A lone tryptophan stood out among the leucines and polar side chains of the helical site on the flagellar protein FliT, the target of this nanobody (VHH). All structures and outcomes here were computed, and none was confirmed by experiment.

Target sequence: MEQLNLVSTTSSQLSDLLDREFAALEAKSFEEVEELQNIKFSLMQDLQSGWDLLKQDDKLDQQIIDELTHKLEMCKEQHLRNSVLLNKQMEITRNLLNAITQKTSANASVYDKLGKMT

Starting nanobody: EVQLVESGGGLVQAGGSLRLFCAASGFTVSKYFMAWLRQAPGKRREWVADITPRGSTFYADSVKDRFTISRDNAKNTVSLQMNSLKPEDTAIYFCARSAEPGVVKHFFSEAGYAYWGQGTQVTVSS

The two are predicted to dock like this:
Amino acid sequence: MEQLNLVSTTSSQLSDLLDREFAALEAKSFEEVEELQNIKFSLMQDLQSGWDLLKQDDKLDQQIIDELTHKLEMCKEQHLRNSVLLNKQMEITRNLLNAITQKTSANASVYDKLGKMT
Amino acid sequence: EVQLVESGGGLVQAGGSLRLFCAASGFTVSKYFMAWLRQAPGKRREWVADITPRGSTFYADSVKDRFTISRDNAKNTVSLQMNSLKPEDTAIYFCARSAEPGVVKHFFSEAGYAYWGQGTQVTVSS
């Protein structure tokens, strides 16, 4: 019961933070984006730890598990939305830097950064 | 014993379509996160699409609206319908299963996929 409340609360905090990250990305407030991404990483670790403990509890109702899974699916949708916008903004910045410095390796770096976000 | 066998790859002209199939044995596909990953030459393995135990589907932005992941629980198979194919879709495609049912990290990365097959080659010519 205590772990169920923690997972549910952490999921809601993650959803709220993902909306804040989206707003910061739209505003191009990249210092805020970095701060929010650090908090997001911490919430994801807490959520994984809480979920692992919940899996050890054989008494949990499957309907409760389904509700929590649905909340996580909604967070995944928000995360993917934010990743698309972040990738577009990083691509713009990289292309500008390449134009100034006449470098030609920007495409490989974009995929590398997408891998690191997840 | 867990086994995943991909099929349906081949050579196709740009704008064409292919349907990939993944035959699973040793487990029930509807209990796990199932995914398609791909690896182009010289590139890191890339997440393409997944389907959750609840049946919700998610797609990488590069394939959204062109690819459809689906699951046939009676046949214990997962498939990937690929439409409007582009040369950049050229890769080896892997069917993958999560290590555990309902794992949080599969919602945000490829890091929880523990089983995958040998892959099937898709080549899109211009």
């Amino acid at each position: 019961m205590e772990q169920l409340n923690l997972v549910s609360t952490t999921s809601s905090q993650l959803s709220d933070l993902l909306d804040r990250e989206f707003a910061a990305l739209e505003a191009k407030s990249f210092e805020e984006v970095e701060e929010l991404q650090n908090i997001k990483f911490s919430l994801m670790q807490d959520l994984q730890s809480g979920w692992d403990l919940l899996k050890q509890d054989d008494k949990l109702d499957q309907q409760i598990i389904d509700e929590l899974t649905h909340k996580l699916e909604m967070c995944k949708e928000q995360h993917l939305r934010n990743s698309v916008l972040l990738n577009k903004q990083m691509e713009i910045t990289r292309n500008l830097l390449n134009a100034i410095t006449q470098k030609t390796s920007a495409n490989a770096s974009v995929y590398d950064k997408l891998g690191k976000m997840t | 014993e867990v086994q995943l066998v991909e099929s349906g790859g081949g050579l196709v002209q740009a704008g064409g379509s292919l349907r990939l199939f993944c035959a699973a044995s040793g487990f029930t596909v509807s209990k796990y996160f199932m995914a398609w990953l791909r690896q182009a030459p010289g590139k890191r393995r890339e997440w393409v699409a997944d389907i959750t135990p609840r049946g919700s589907t998610f797609y990488a932005d590069s394939v959204k609206d062109r690819f459809t992941i689906s699951r046939d629980n009676a046949k214990n198979t997962v498939s990937l319908q690929m439409n409007s194919l582009k040369p950049e879709d050229t890769a080896i495609y892997f069917c993958a299963r999560s290590a555990e049912p309902g794992v949080v990290k599969h919602f945000f990365s490829e890091a929880g996929y523990a089983y995958w097959g040998q892959g099937t080659q898709v080549t899109v010519s211009s």

Residues were numbered sequentially along each chain, not by an antibody scheme. In the starting model, the nanobody's CDR3 lay beside that tryptophan, W51, while CDR2 gathered around FliT's E73. Each mutant was made from, and compared with, the best design so far, called the incumbent.

## Mutant 1: V104->L

V104->L lengthened a CDR3 valine that rested against FliT's L47, Q48 and W51. Predicted binding was reduced. The mutant could not be placed reliably, but since leucine is just as hydrophobic, size or shape was the likely problem.

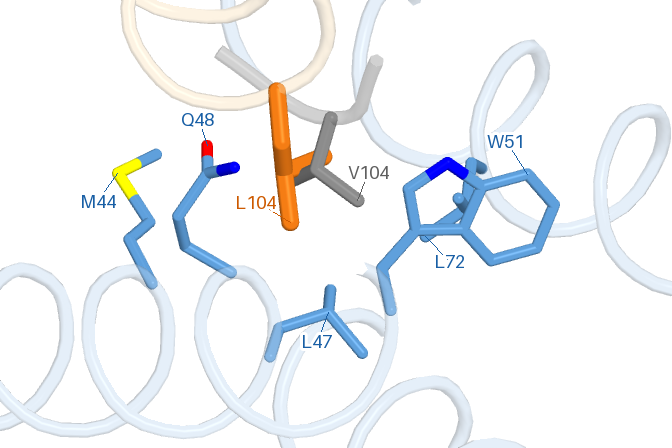
V104->L near FliT's L47, Q48 and W51, with the old side chain in gray, the new one in orange and target residues in blue. The close-ups each come from a single predicted structure, whose polar contacts are dashed; a bond that most other predictions lack is treated as absent in the text.

## Mutant 2: F108->T

F108->T put a small polar residue in place of a CDR3 ring nestled against the target's L14, M44 and C75. The mutant was predicted to bind far more weakly. No dependable pose emerged, and threonine was probably too small and polar to cover this greasy patch.

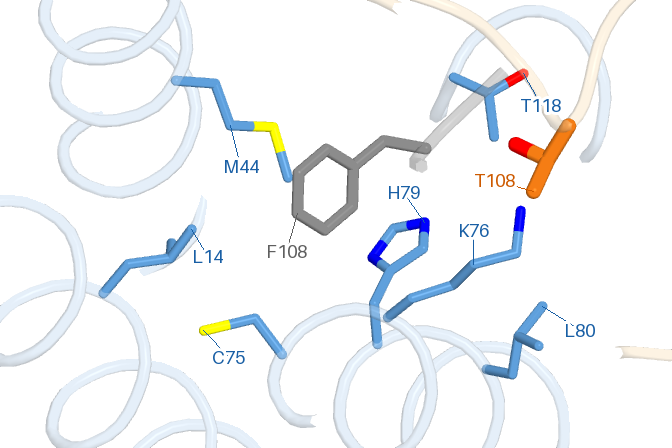
F108->T, shown with FliT's L14, M44, C75 and H79.

## Mutant 3: F58->D

In CDR2, F58->D replaced a ring lying across FliT's E73, K76, E77 and L80. Predicted binding was sharply reduced, and the new contacts were uncertain. The ring had presumably covered the leucine and the hydrocarbon stems of the charged residues, whereas aspartate would bring a negative charge close to two glutamates.

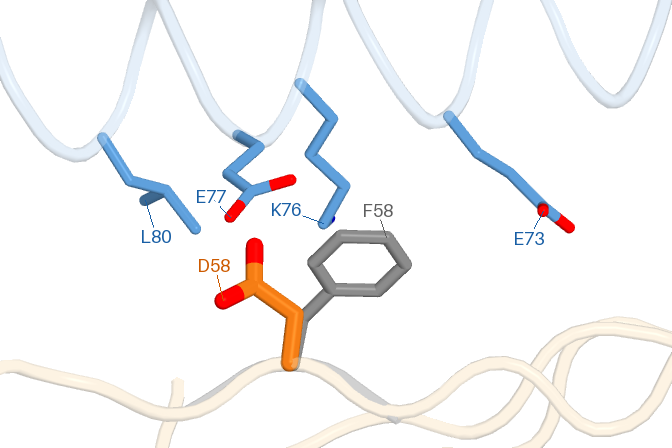
F58->D beside target residues E73, K76, E77 and L80.

## Mutant 4: P101->S

P101->S changed a CDR3 proline that only grazed the target's K55. Predicted binding improved, and this mutant became the incumbent. The serine merely brushed FliT's D52, so its contacts did not explain the gain. Removing proline's backbone constraint may have let the loop settle differently.

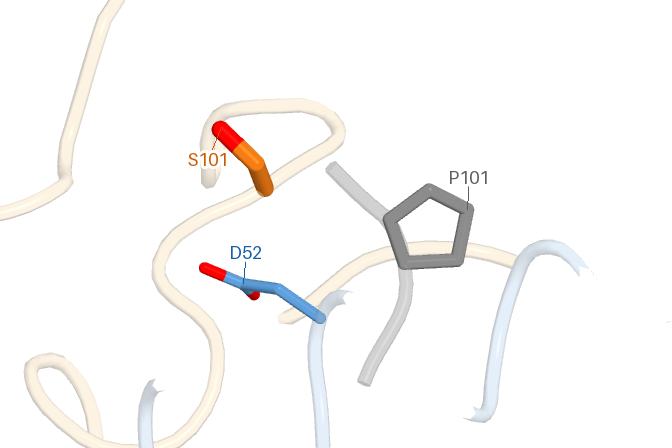
P101->S and FliT's D52.

## Mutant 5: R54->S

R54->S shortened a CDR2 arginine that lay along FliT's D66, T69, H70 and E73, with a hydrogen bond to H70 and a salt bridge to E73. This design was predicted to bind more weakly. Serine made only a hydrogen bond to E73, suggesting that arginine's reach and charge had contributed.

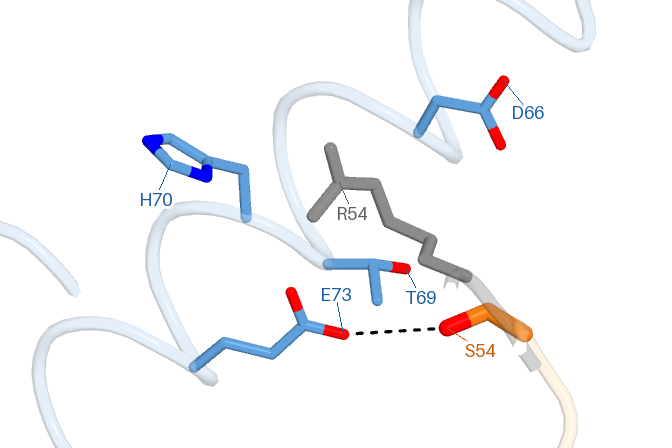
R54->S with the target's D66, T69, H70 and E73.

## Mutant 6: F107->K

F107->K swapped in a flexible, charged chain for a CDR3 ring that leaned on FliT's L72, E73 and K76. A large reduction in predicted binding followed. The model gave no trustworthy placement, but lysine plausibly lost the ring's packing and sat poorly beside the like charge of K76.

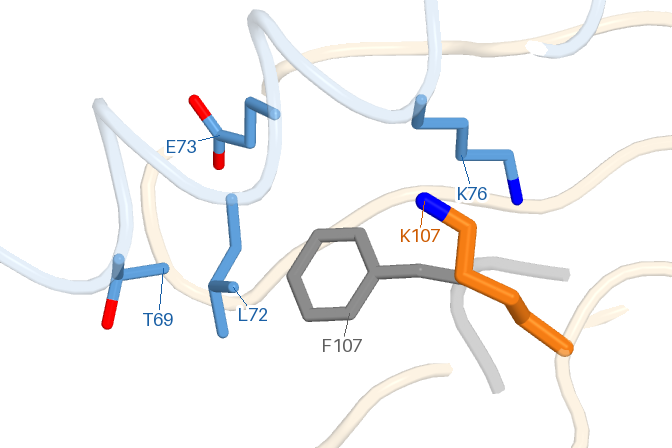
F107->K among FliT's T69, L72, E73 and K76.

## Mutant 7: R54->E

R54->E reversed the charge of the arginine that bonded to the target's H70 and E73 and touched D66 and T69. Predicted binding was greatly reduced, more than with serine. Although the pose was unresolved, repulsion from D66 and E73 would account for the extra cost.

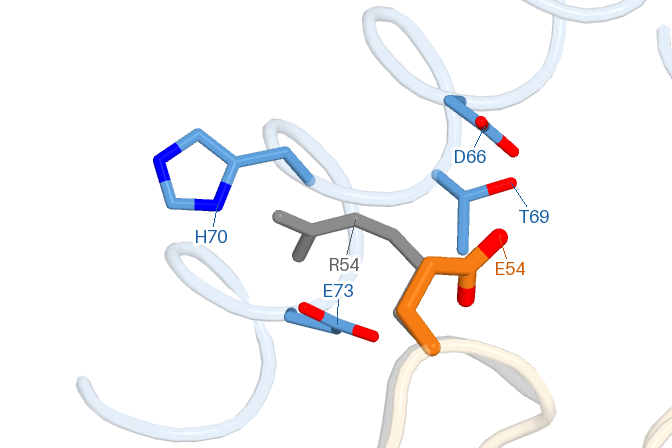
R54->E next to FliT's D66, T69, H70 and E73.

## Mutant 8: H106->N

H106->N altered a CDR3 histidine whose link to FliT was a backbone hydrogen bond with K76. The mutant was predicted to bind more tightly and took over as incumbent, with S101 retained. Asparagine made the same bond, leaving the gain unexplained by contacts. It may simply have suited the loop's conformation better.

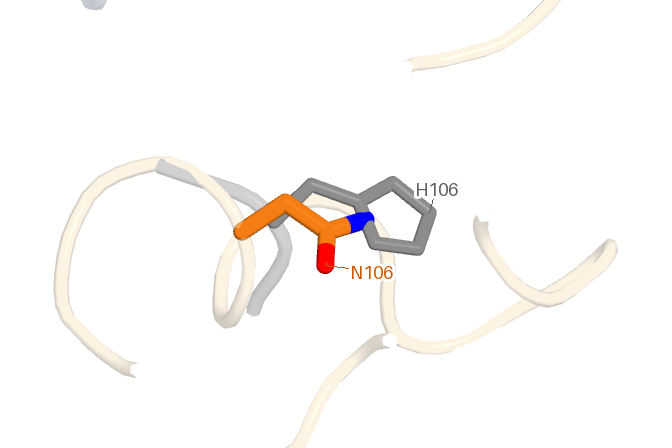
H106->N, with no target residue near enough to be drawn.

## Mutant 9: G102->I + V103->Q

G102->I + V103->Q changed two CDR3 neighbours. In the incumbent, the glycine skimmed FliT's Q48 and D52, while the valine rested on W51 and made a backbone hydrogen bond to Q48. Predicted binding improved, and both edits were carried forward.

I102 now covered W51, and Q103 kept only a faint contact with Q48. Elsewhere, the nanobody's E100 gained a salt bridge to FliT's K55, and its F107 reached FliT's T69. The loop seemed to have found a better seat, though neither edit could be credited alone.

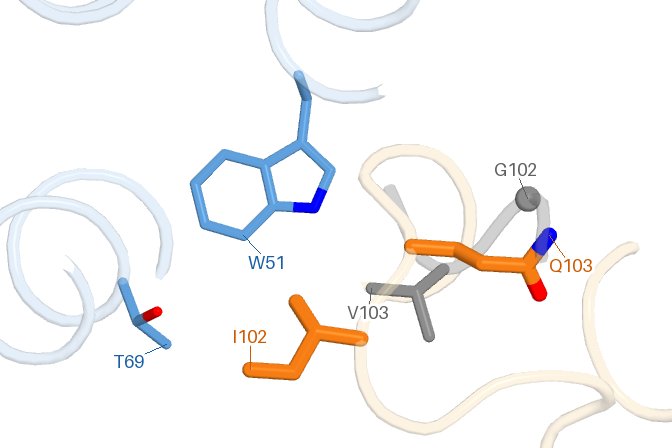
G102->I + V103->Q, shown with the target's W51 and T69.

## Mutant 10: F107->L

F107->L kept a hydrophobic side chain but removed the ring touching FliT's T69, L72, E73 and K76. The result was weaker predicted binding. Leucine still met L72 and K76, with a backbone hydrogen bond to the latter, but no longer reached T69 or E73. The nanobody's V104 also came off FliT's W51, so the broad ring may have both covered more surface and steadied the loop.

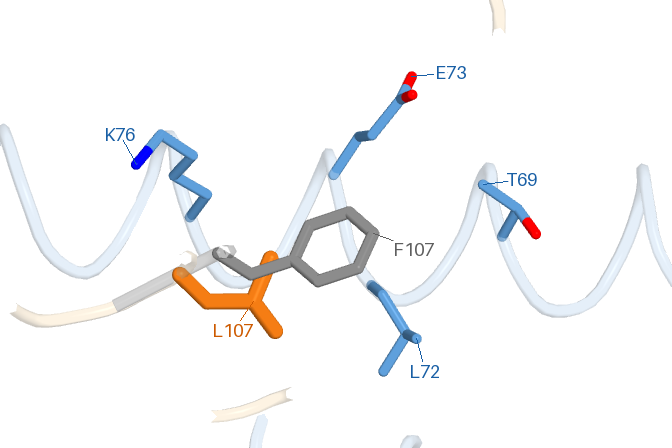
F107->L alongside target residues T69, L72, E73 and K76.

## Mutant 11: R54->L + V104->M

R54->L + V104->M edited both loops. The arginine had engaged FliT's T69, H70 and E73, and the valine had sat against L47, Q48 and W51, with a backbone hydrogen bond to Q48. The mutant was predicted to bind much more weakly.

The nanobody shifted, leaving L54 scarcely in contact with FliT's H70 and M74, and M104 against its M44, L47 and L72. The nanobody's E100 lost its salt bridge to K55, and its F108 lost contact with the target's H79. Either edit could have been responsible, as other substitutions at each position had already been costly.

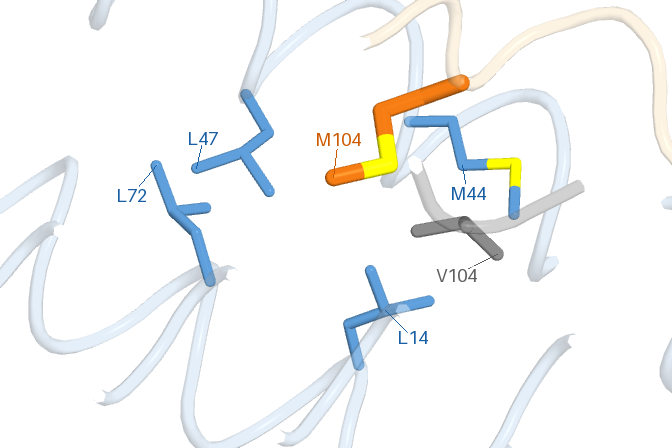
V104->M with FliT's L14, M44, L47 and L72.

## Mutant 12: R54->F

R54->F placed an aromatic ring where arginine had touched the target's T69 and bonded to H70 and E73. Predicted binding fell steeply. In a changed pose, F54 met a different patch of FliT, made of F30, V33, E34, L86 and M90. The nanobody's T52 lost its hold on E73, and its F58 left E77. Bulk apparently could not replace the polar bonds that helped position CDR2.

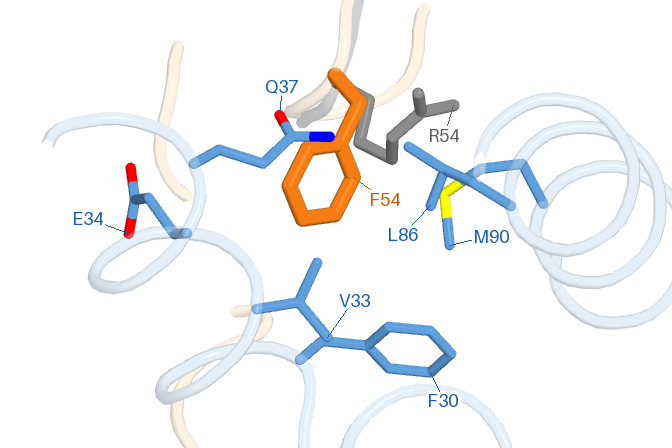
R54->F with the target's F30, V33, E34, L86 and M90.

## Mutant 13: V104->H

V104->H introduced a polar ring at the valine that contacted FliT's L47, Q48 and W51. Predicted binding was reduced. Histidine touched Q48 and hydrogen-bonded to it, but gave up L47 and W51. Together with the leucine result, this suggested a spot best suited to a compact hydrophobic residue.

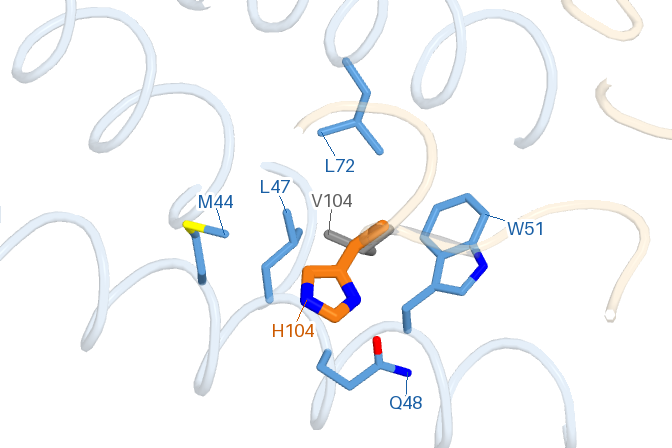
V104->H near FliT's M44, L47, Q48, W51 and L72.

## Mutant 14: K105->S

K105->S trimmed a CDR3 lysine that made a backbone hydrogen bond to the target's Q48. Predicted binding was essentially unchanged, and the incumbent kept its lysine. Serine preserved the bond, so the side chain probably mattered little.

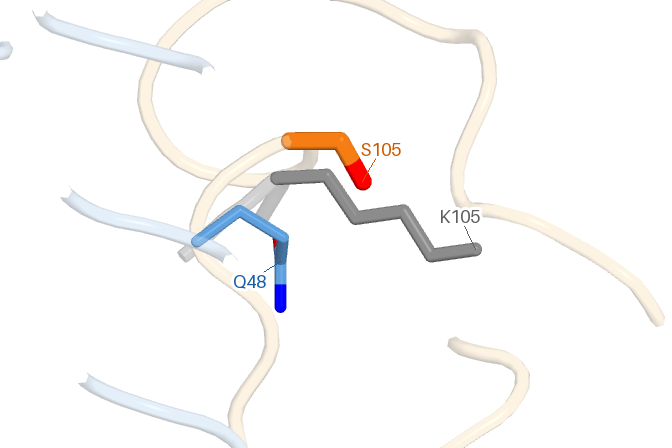
K105->S beside FliT's Q48.

## Mutant 15: F58->N

F58->N substituted a neutral amide for the ring spanning FliT's E73, K76, E77 and L80. This mutant was predicted to bind far more weakly, and its position on the target was uncertain. Because uncharged asparagine was very costly too, loss of the ring was a likelier shared cause than aspartate's charge.

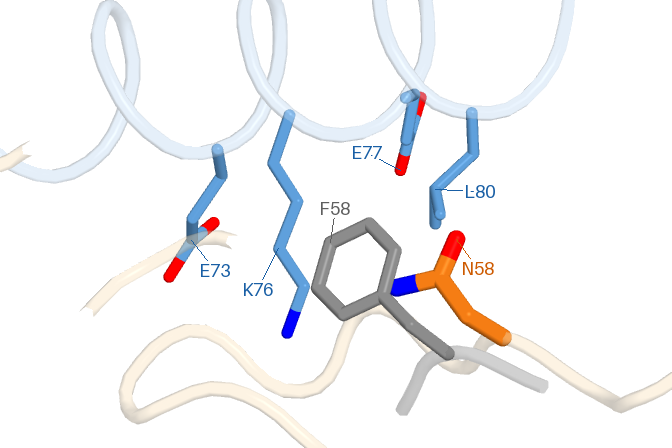
F58->N with target residues E73, K76, E77 and L80.

## The final design

The best design was mutant 9, which carried P101->S + G102->I + V103->Q + H106->N, all in CDR3. It was predicted to bind far more tightly than the starting nanobody, with moderate confidence in the modelled interface.

Final nanobody: EVQLVESGGGLVQAGGSLRLFCAASGFTVSKYFMAWLRQAPGKRREWVADITPRGSTFYADSVKDRFTISRDNAKNTVSLQMNSLKPEDTAIYFCARSAESIQVKNFFSEAGYAYWGQGTQVTVSS

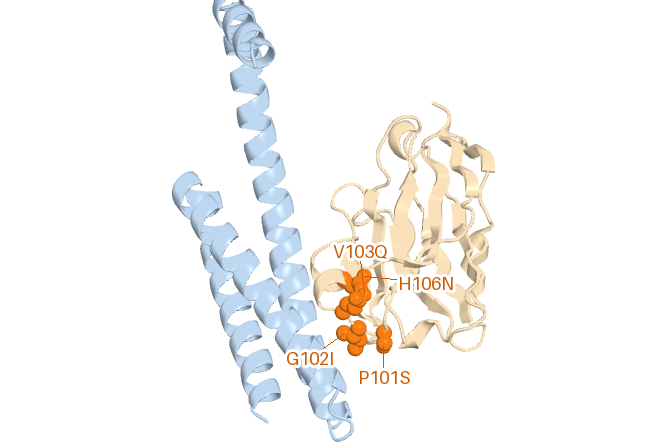
The whole final complex, with FliT in pale blue, the nanobody in pale orange and the side chains that differ from the start as orange spheres.

## What the predictions favored

In CDR3, the predictions favored a compact valine at 104 against FliT's L47 and W51, a phenylalanine at 107 across T69, L72, E73 and K76, and another at 108 on the L14, M44 and C75 patch. The gains came around these anchors, from S101, N106 and the I102 and Q103 pair, while position 105 accepted lysine or serine.

In CDR2, they favored a phenylalanine at 58 over the target's E73, K76, E77 and L80, and an arginine at 54 reaching H70 and E73. The nanobody's T52 and S56 also hydrogen-bonded to E73, its D50 paired with K76, and its framework residues W47 and D61 touched L80 and V84, although none of these five was varied.

The changes to avoid, according to the models, were smaller, polar or charged replacements for the three phenylalanines, larger side chains at 104, and loss of the arginine at 54, especially to an acidic or bulky hydrophobic residue.